# An antibody Fv against a MoaD/ThiS family protein

The target, a MoaD/ThiS family protein from Caldalkalibacillus (possibly one domain of it): MHIYLRAYGHLEHYLQQGEYAGDDQQWVKLKTDSLSIKSIIRSLGIPDQEVCFLVRNGEFMDWDEQVQEGDRIELIPPIEGG

The starting antibody Fv: VH: QVQLQESGPGLVAPSQSLSITCTVSGFSLTNYQVNWVRQPPGKGLEWLGMISVSGKTYYNSALKSRLSISKDNSKSQVFLKMNSLHTDDTARYYCARVESIFLAYWGQGTTLTVSS VL: DIVLTQSPASLSASVGETVTITCRASGNIKGALAWYQQKQGKSPQLLVYYATLLADGVPSRFSGSGSGTQYSLKINSLQPDDFGSYYCQHKDNSSGTFGGGTKLEIK

The site combined a hydrophobic patch (Phe53, Val55 and Ile76 on strands, Phe60 and Ile79 in loops) with polar and aromatic neighbours, including Arg6, Tyr8, Asp24, Trp27, Glu59, Arg72 and Glu74. Target residues carry no prefix, while H: and L: mark the antibody's heavy and light chains, each numbered sequentially.

All structures and effects on binding came from computation rather than experiment. Each step was compared with the reference, the best design up to that point, which changed only where stated.

## The hydrophobic patch and its borders

Step 1 changed H:Ile101 to Leu and L:Ala32 to Gly, and was predicted to diminish binding sharply. The isoleucine, in CDR-H3, had rested on Val55 and Phe60, and the alanine, in CDR-L1, on Phe60. Reshaping one and removing the other's methyl may have loosened this fit, but the variant could not be placed reliably on the target.

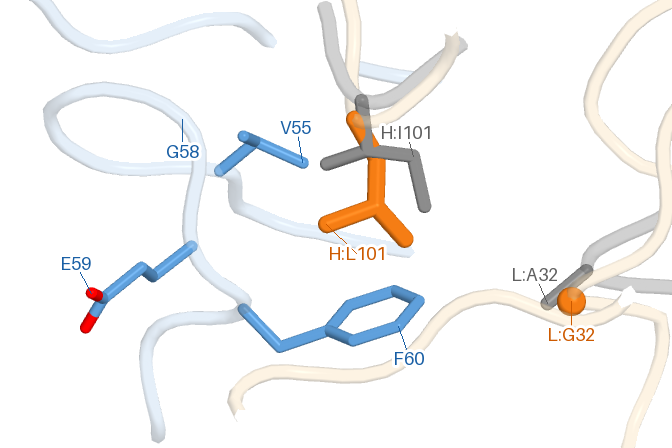
H:Ile101 to Leu and L:Ala32 to Gly near Val55, Gly58, Glu59 and Phe60, with old side chains gray, new ones orange and target residues blue. Here and below, any dashes link polar atoms that lie close in one sampled model; the description keeps to bonds found in a majority of the models.

Step 2, H:Glu99 to Ala with L:Tyr50 to Ser, brought a large predicted loss. The glutamate had formed a salt bridge with Arg6, and the CDR-L2 tyrosine had covered Phe53, Phe60 and Ile76. No dependable complex emerged, and the missing charge, the missing ring or both could have been responsible.

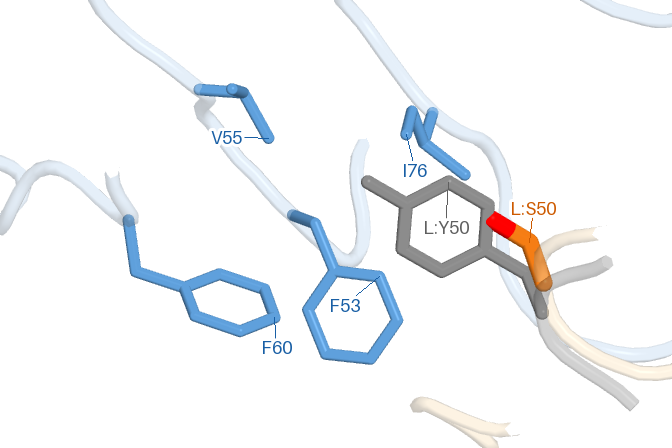
L:Tyr50 to Ser beside Phe53, Val55, Phe60 and Ile76.

In step 3, H:Ser100 to Asp and H:Ile101 to Val ranked worse. The serine had only grazed the target, whereas aspartate pressed against Val55 and Glu74. Valine kept the isoleucine's partners and added Glu59, so repulsion between the new carboxylate and Glu74 seemed the likelier cause.

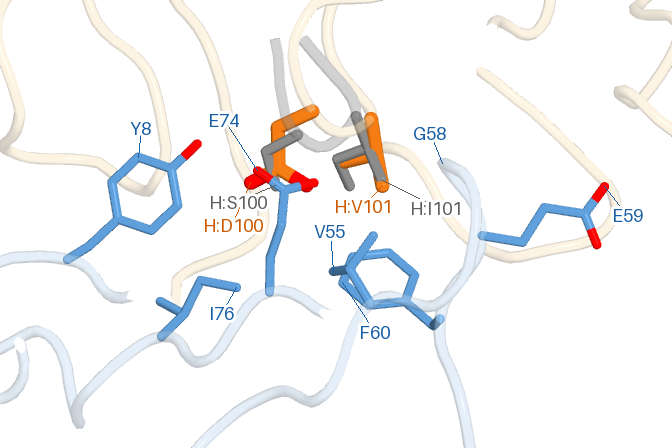
H:Ser100 to Asp and H:Ile101 to Val among Tyr8, Val55, Gly58, Glu59, Phe60, Glu74 and Ile76.

Step 4 combined H:Ser28 to Ala, H:Tyr32 to Met and L:Lys91 to Phe, and was predicted to be deleterious. In CDR-H1, methionine still lay against Trp27 but lost the tyrosine's hydrogen bond to it, a plausible cost. Alanine gave up a faint contact with Asp23, and phenylalanine, like the lysine, merely brushed Phe60.

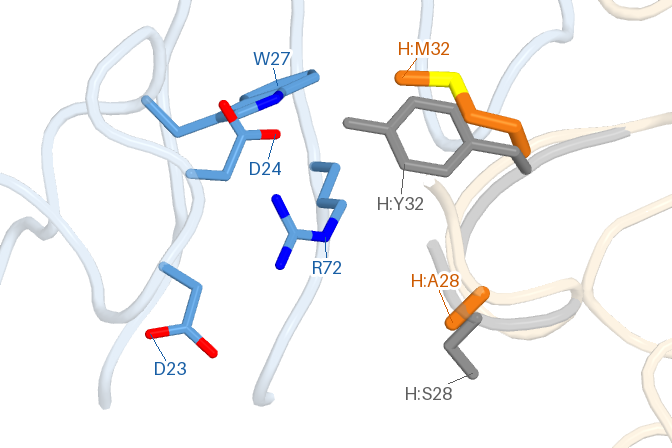
H:Tyr32 to Met and H:Ser28 to Ala with Asp23, Asp24, Trp27 and Arg72.

H:Ile101 to Met, L:Tyr50 to Pro and L:Asn93 to His, in step 5, were predicted to be severely damaging. All of the original residues had touched Phe60, and the CDR-L3 asparagine had also hydrogen-bonded to its backbone. Disturbing Phe60's surroundings so widely may explain why no convincing binding arrangement was found.

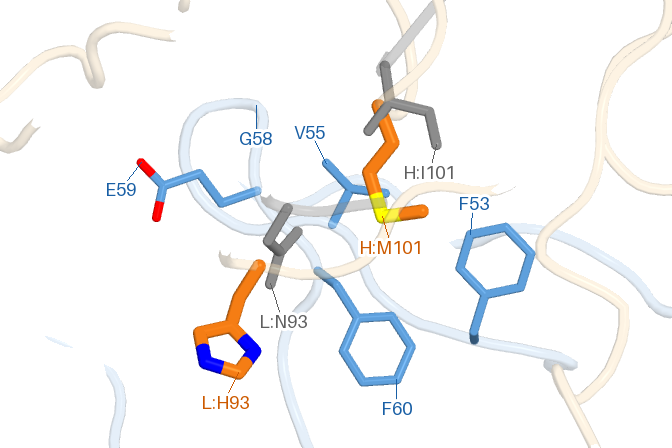
H:Ile101 to Met and L:Asn93 to His near Phe53, Val55, Gly58, Glu59 and Phe60.

Step 6, L:Ala32 to Val with L:Tyr49 to Leu, was predicted to boost binding, and both substitutions entered the reference. Valine reached Phe53 as well as Phe60, while the framework leucine lost the tyrosine's contact with Tyr8. L:Tyr50 also extended to Ile79. Fuller coverage of the hydrophobic patch probably outweighed what was lost.

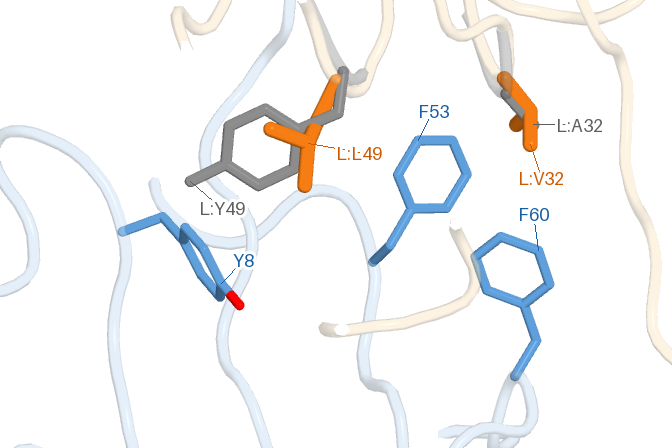
L:Ala32 to Val and L:Tyr49 to Leu with Tyr8, Phe53 and Phe60.

Step 7 tried H:Val98 to Ala and L:Tyr50 to Trp, which were predicted to be neutral. Tryptophan held Phe53, Phe60 and Ile76 and traded Ile79 for Val55, while alanine shed only a glancing contact with Gly58. The patch apparently accommodated a larger ring without rewarding it.

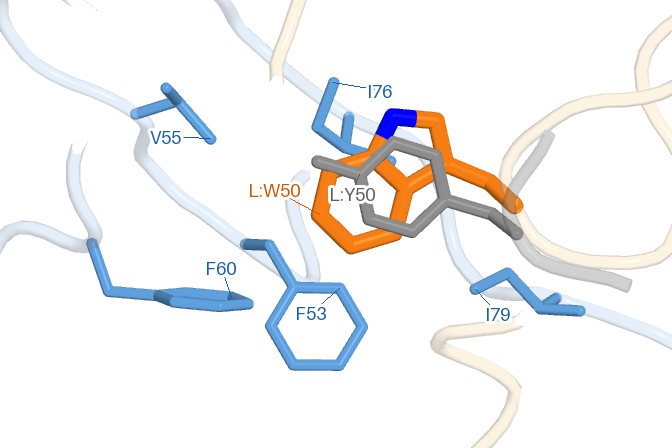
L:Tyr50 to Trp against Phe53, Val55, Phe60, Ile76 and Ile79.

A predicted loss followed L:Gly31 to Asp and L:Tyr50 to Leu in step 8. Leucine retained Phe53 and Ile76 but no longer reached Phe60 or Ile79, and aspartate lost the glycine's slight touch on Ile79. An aliphatic side chain may have been unable to span the patch as a flat ring did.

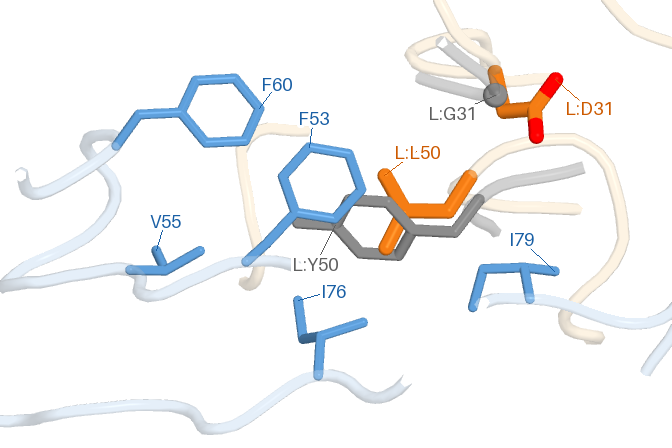
L:Tyr50 to Leu and L:Gly31 to Asp near Phe53, Val55, Phe60, Ile76 and Ile79.

In step 9, H:Ile101 to Glu and L:Lys30 to Asn were predicted to be tolerated, ranking about level with the reference. Glutamate left Val55 but stayed against Phe60, hydrogen-bonded to that residue's backbone, and made a backbone-to-backbone bond with Gly58. These polar links may have offset the lost packing. L:Asn30 remained as marginal as the lysine.

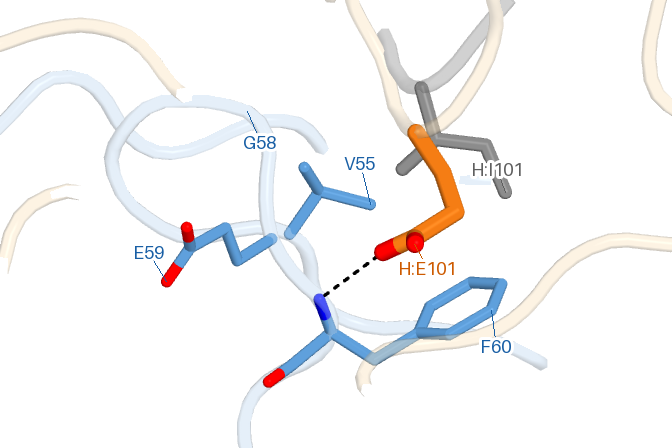
H:Ile101 to Glu beside Val55, Gly58, Glu59 and Phe60.

## Around Arg6, Tyr8 and Arg72

Step 10 changed H:Glu99 to Asp and L:Leu49 to Phe, giving a predicted gain and a new reference. The shorter acid kept the salt bridge with Arg6, and phenylalanine restored an aromatic contact with Tyr8, against which H:Ser100 now also settled. Better enclosure of Tyr8 was a plausible reason, though neither substitution was tested alone.

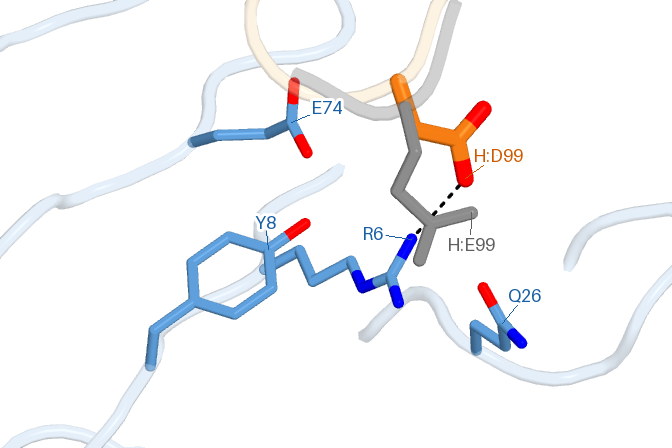
H:Glu99 to Asp with Arg6, Tyr8, Gln26 and Glu74.

H:Phe27 to His and H:Asn31 to His ranked worse in step 11. H:His31 lay against Arg72 as the asparagine had, and H:His27 lost only a weak contact with Asp23. These local changes explained little, although elsewhere H:Ser100 slipped off Tyr8 and L:Leu53 moved from Pro77 to Tyr8.

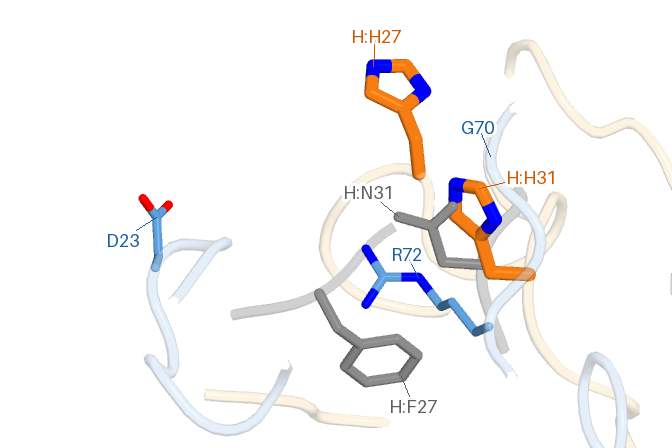
H:Asn31 to His and H:Phe27 to His near Asp23, Gly70 and Arg72.

Step 12, H:Asn31 to Asp with H:Arg97 to Lys, was predicted to diminish binding. Aspartate gained a salt bridge with Arg72, but lysine lost the arginine's bridge to Asp24, along with its unfavorable closeness to Arg6. H:Asp99 also drew near the like-charged Glu74. The new ion pair apparently did not repay these changes.

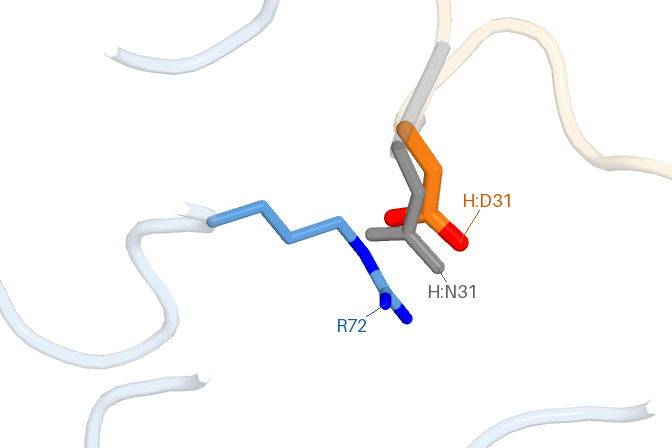
H:Asn31 to Asp beside Arg72.

## The Glu59 loop and the exposed strands

Step 13 paired H:Gln33 to Met with L:Asn93 to Asp, and the predicted effect was neutral. Methionine packed against Gly58 and Glu59, which glutamine had only skimmed. Aspartate preserved the asparagine's packing and its hydrogen bond to the Phe60 backbone, but placed a negative charge near Glu59. Benefit and cost may have cancelled.

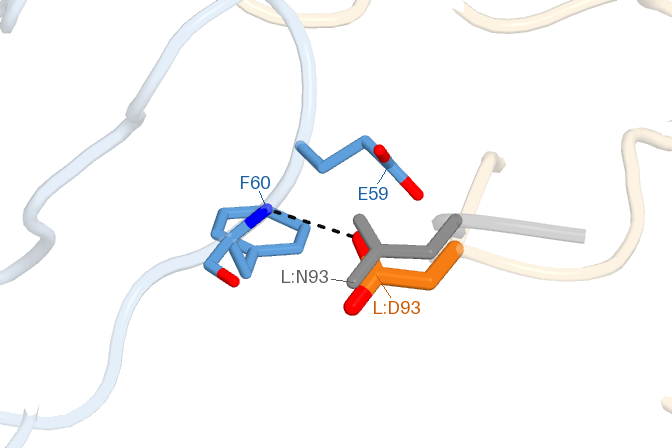
L:Asn93 to Asp next to Glu59 and Phe60.

In step 14, H:Ser100 to Gly and L:Asp56 to Tyr were predicted to be damaging. Glycine lost both the packing on Tyr8 and the backbone hydrogen bond with Glu74, perhaps because it made CDR-H3 more flexible. Neither residue at L:56 engaged the target steadily, which pointed toward the glycine.

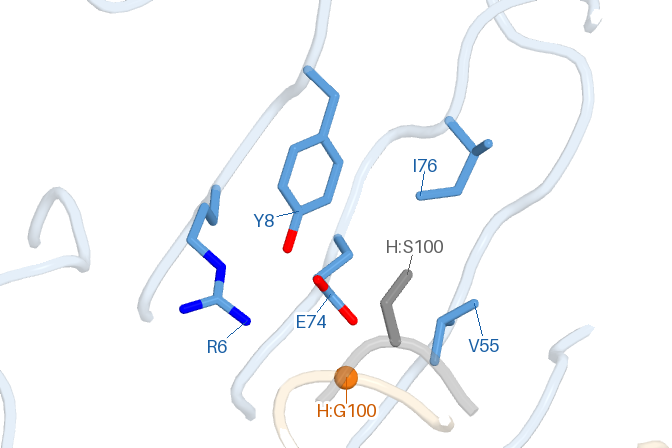
H:Ser100 to Gly among Arg6, Tyr8, Val55, Glu74 and Ile76.

H:Ser100 to Ala, L:Tyr50 to Phe and L:Ser94 to Glu, in step 15, were predicted to be beneficial and were all carried forward. Alanine kept the serine's Tyr8 contact and backbone bond to Glu74. Phenylalanine released Ile79 but still covered Phe53, Phe60 and Ile76, while L:94 stayed clear of the target before and after. H:Tyr32 gained a hydrogen bond to Asp24. Removing hydroxyls beside nonpolar surfaces may have lowered the cost of shedding water.

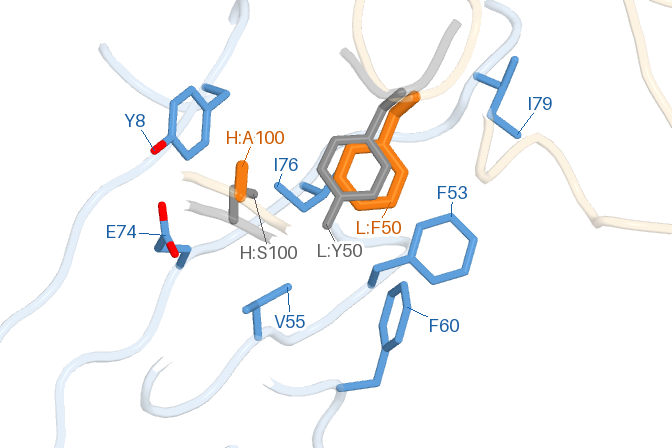
L:Tyr50 to Phe and H:Ser100 to Ala with Tyr8, Phe53, Val55, Phe60, Glu74, Ile76 and Ile79.

Step 16 changed H:Phe27 to Arg and L:Thr52 to Leu, for a predicted loss. Leucine turned a slight touch on Ile79 into packing against Ile79 and Glu80, while arginine lost the faint Asp23 contact. H:Tyr32 also lost its hydrogen bonds to Asp24 and Trp27, and H:Asn31 its packing on Arg72, suggesting that H:Phe27 had supported the shape of CDR-H1.

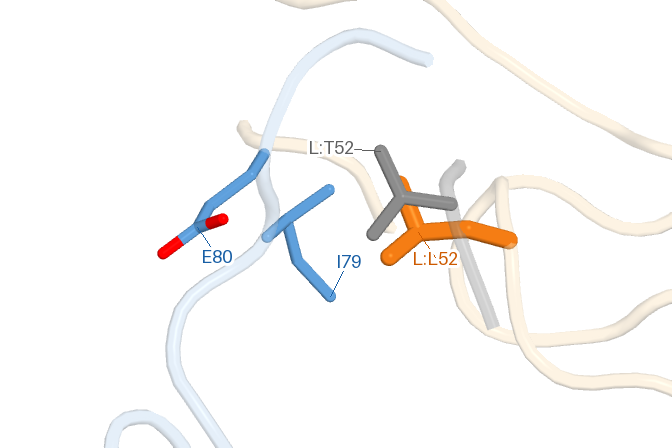
L:Thr52 to Leu beside Ile79 and Glu80.

## The interface as a whole

The best design came from step 15. It ranked far better than the start and had a confidently predicted interface, carrying H:Asp99, H:Ala100, L:Val32, L:Phe49, L:Phe50 and L:Glu94.

Its sequence: VH: QVQLQESGPGLVAPSQSLSITCTVSGFSLTNYQVNWVRQPPGKGLEWLGMISVSGKTYYNSALKSRLSISKDNSKSQVFLKMNSLHTDDTARYYCARVDAIFLAYWGQGTTLTVSS VL: DIVLTQSPASLSASVGETVTITCRASGNIKGVLAWYQQKQGKSPQLLVFFATLLADGVPSRFSGSGSGTQYSLKINSLQPDDFGSYYCQHKDNESGTFGGGTKLEIK

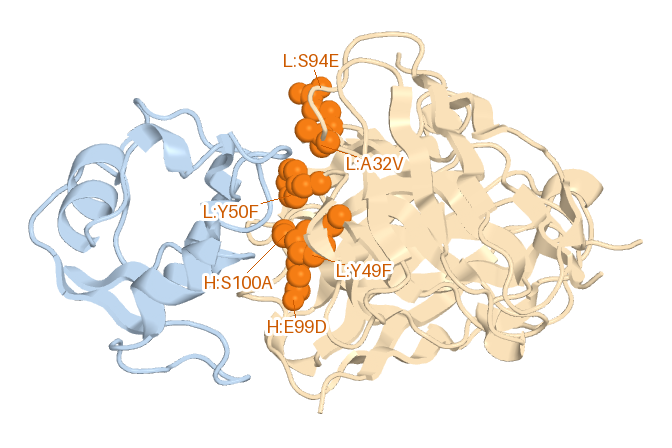
The whole final complex, with the target pale blue, the binder pale orange and side chains that differ from the start as orange spheres.

The predictions favored covering Phe53, Phe60 and Ile76 with an aromatic ring at L:50, supported by valine at L:32. H:101 stayed against Phe60, either as isoleucine or as a glutamate that bonded to the target's backbone, and L:93 supplied a hydrogen bond to the Phe60 backbone. Tyr8 was best met by a ring at L:49 and a small, uncharged side chain at H:100. Around the rim, the favored partners were an acid at H:99 for Arg6, arginine at H:97 for Asp24, tyrosine at H:32 for Asp24 and Trp27, and asparagine at H:31 for Arg72.

Because substitutions always came in groups, these preferences remained inferences. On that evidence, the predictions argued against a nonaromatic residue at L:50, glycine or an acid at H:100, replacing H:Phe27, and adding peripheral contacts at the expense of established ones.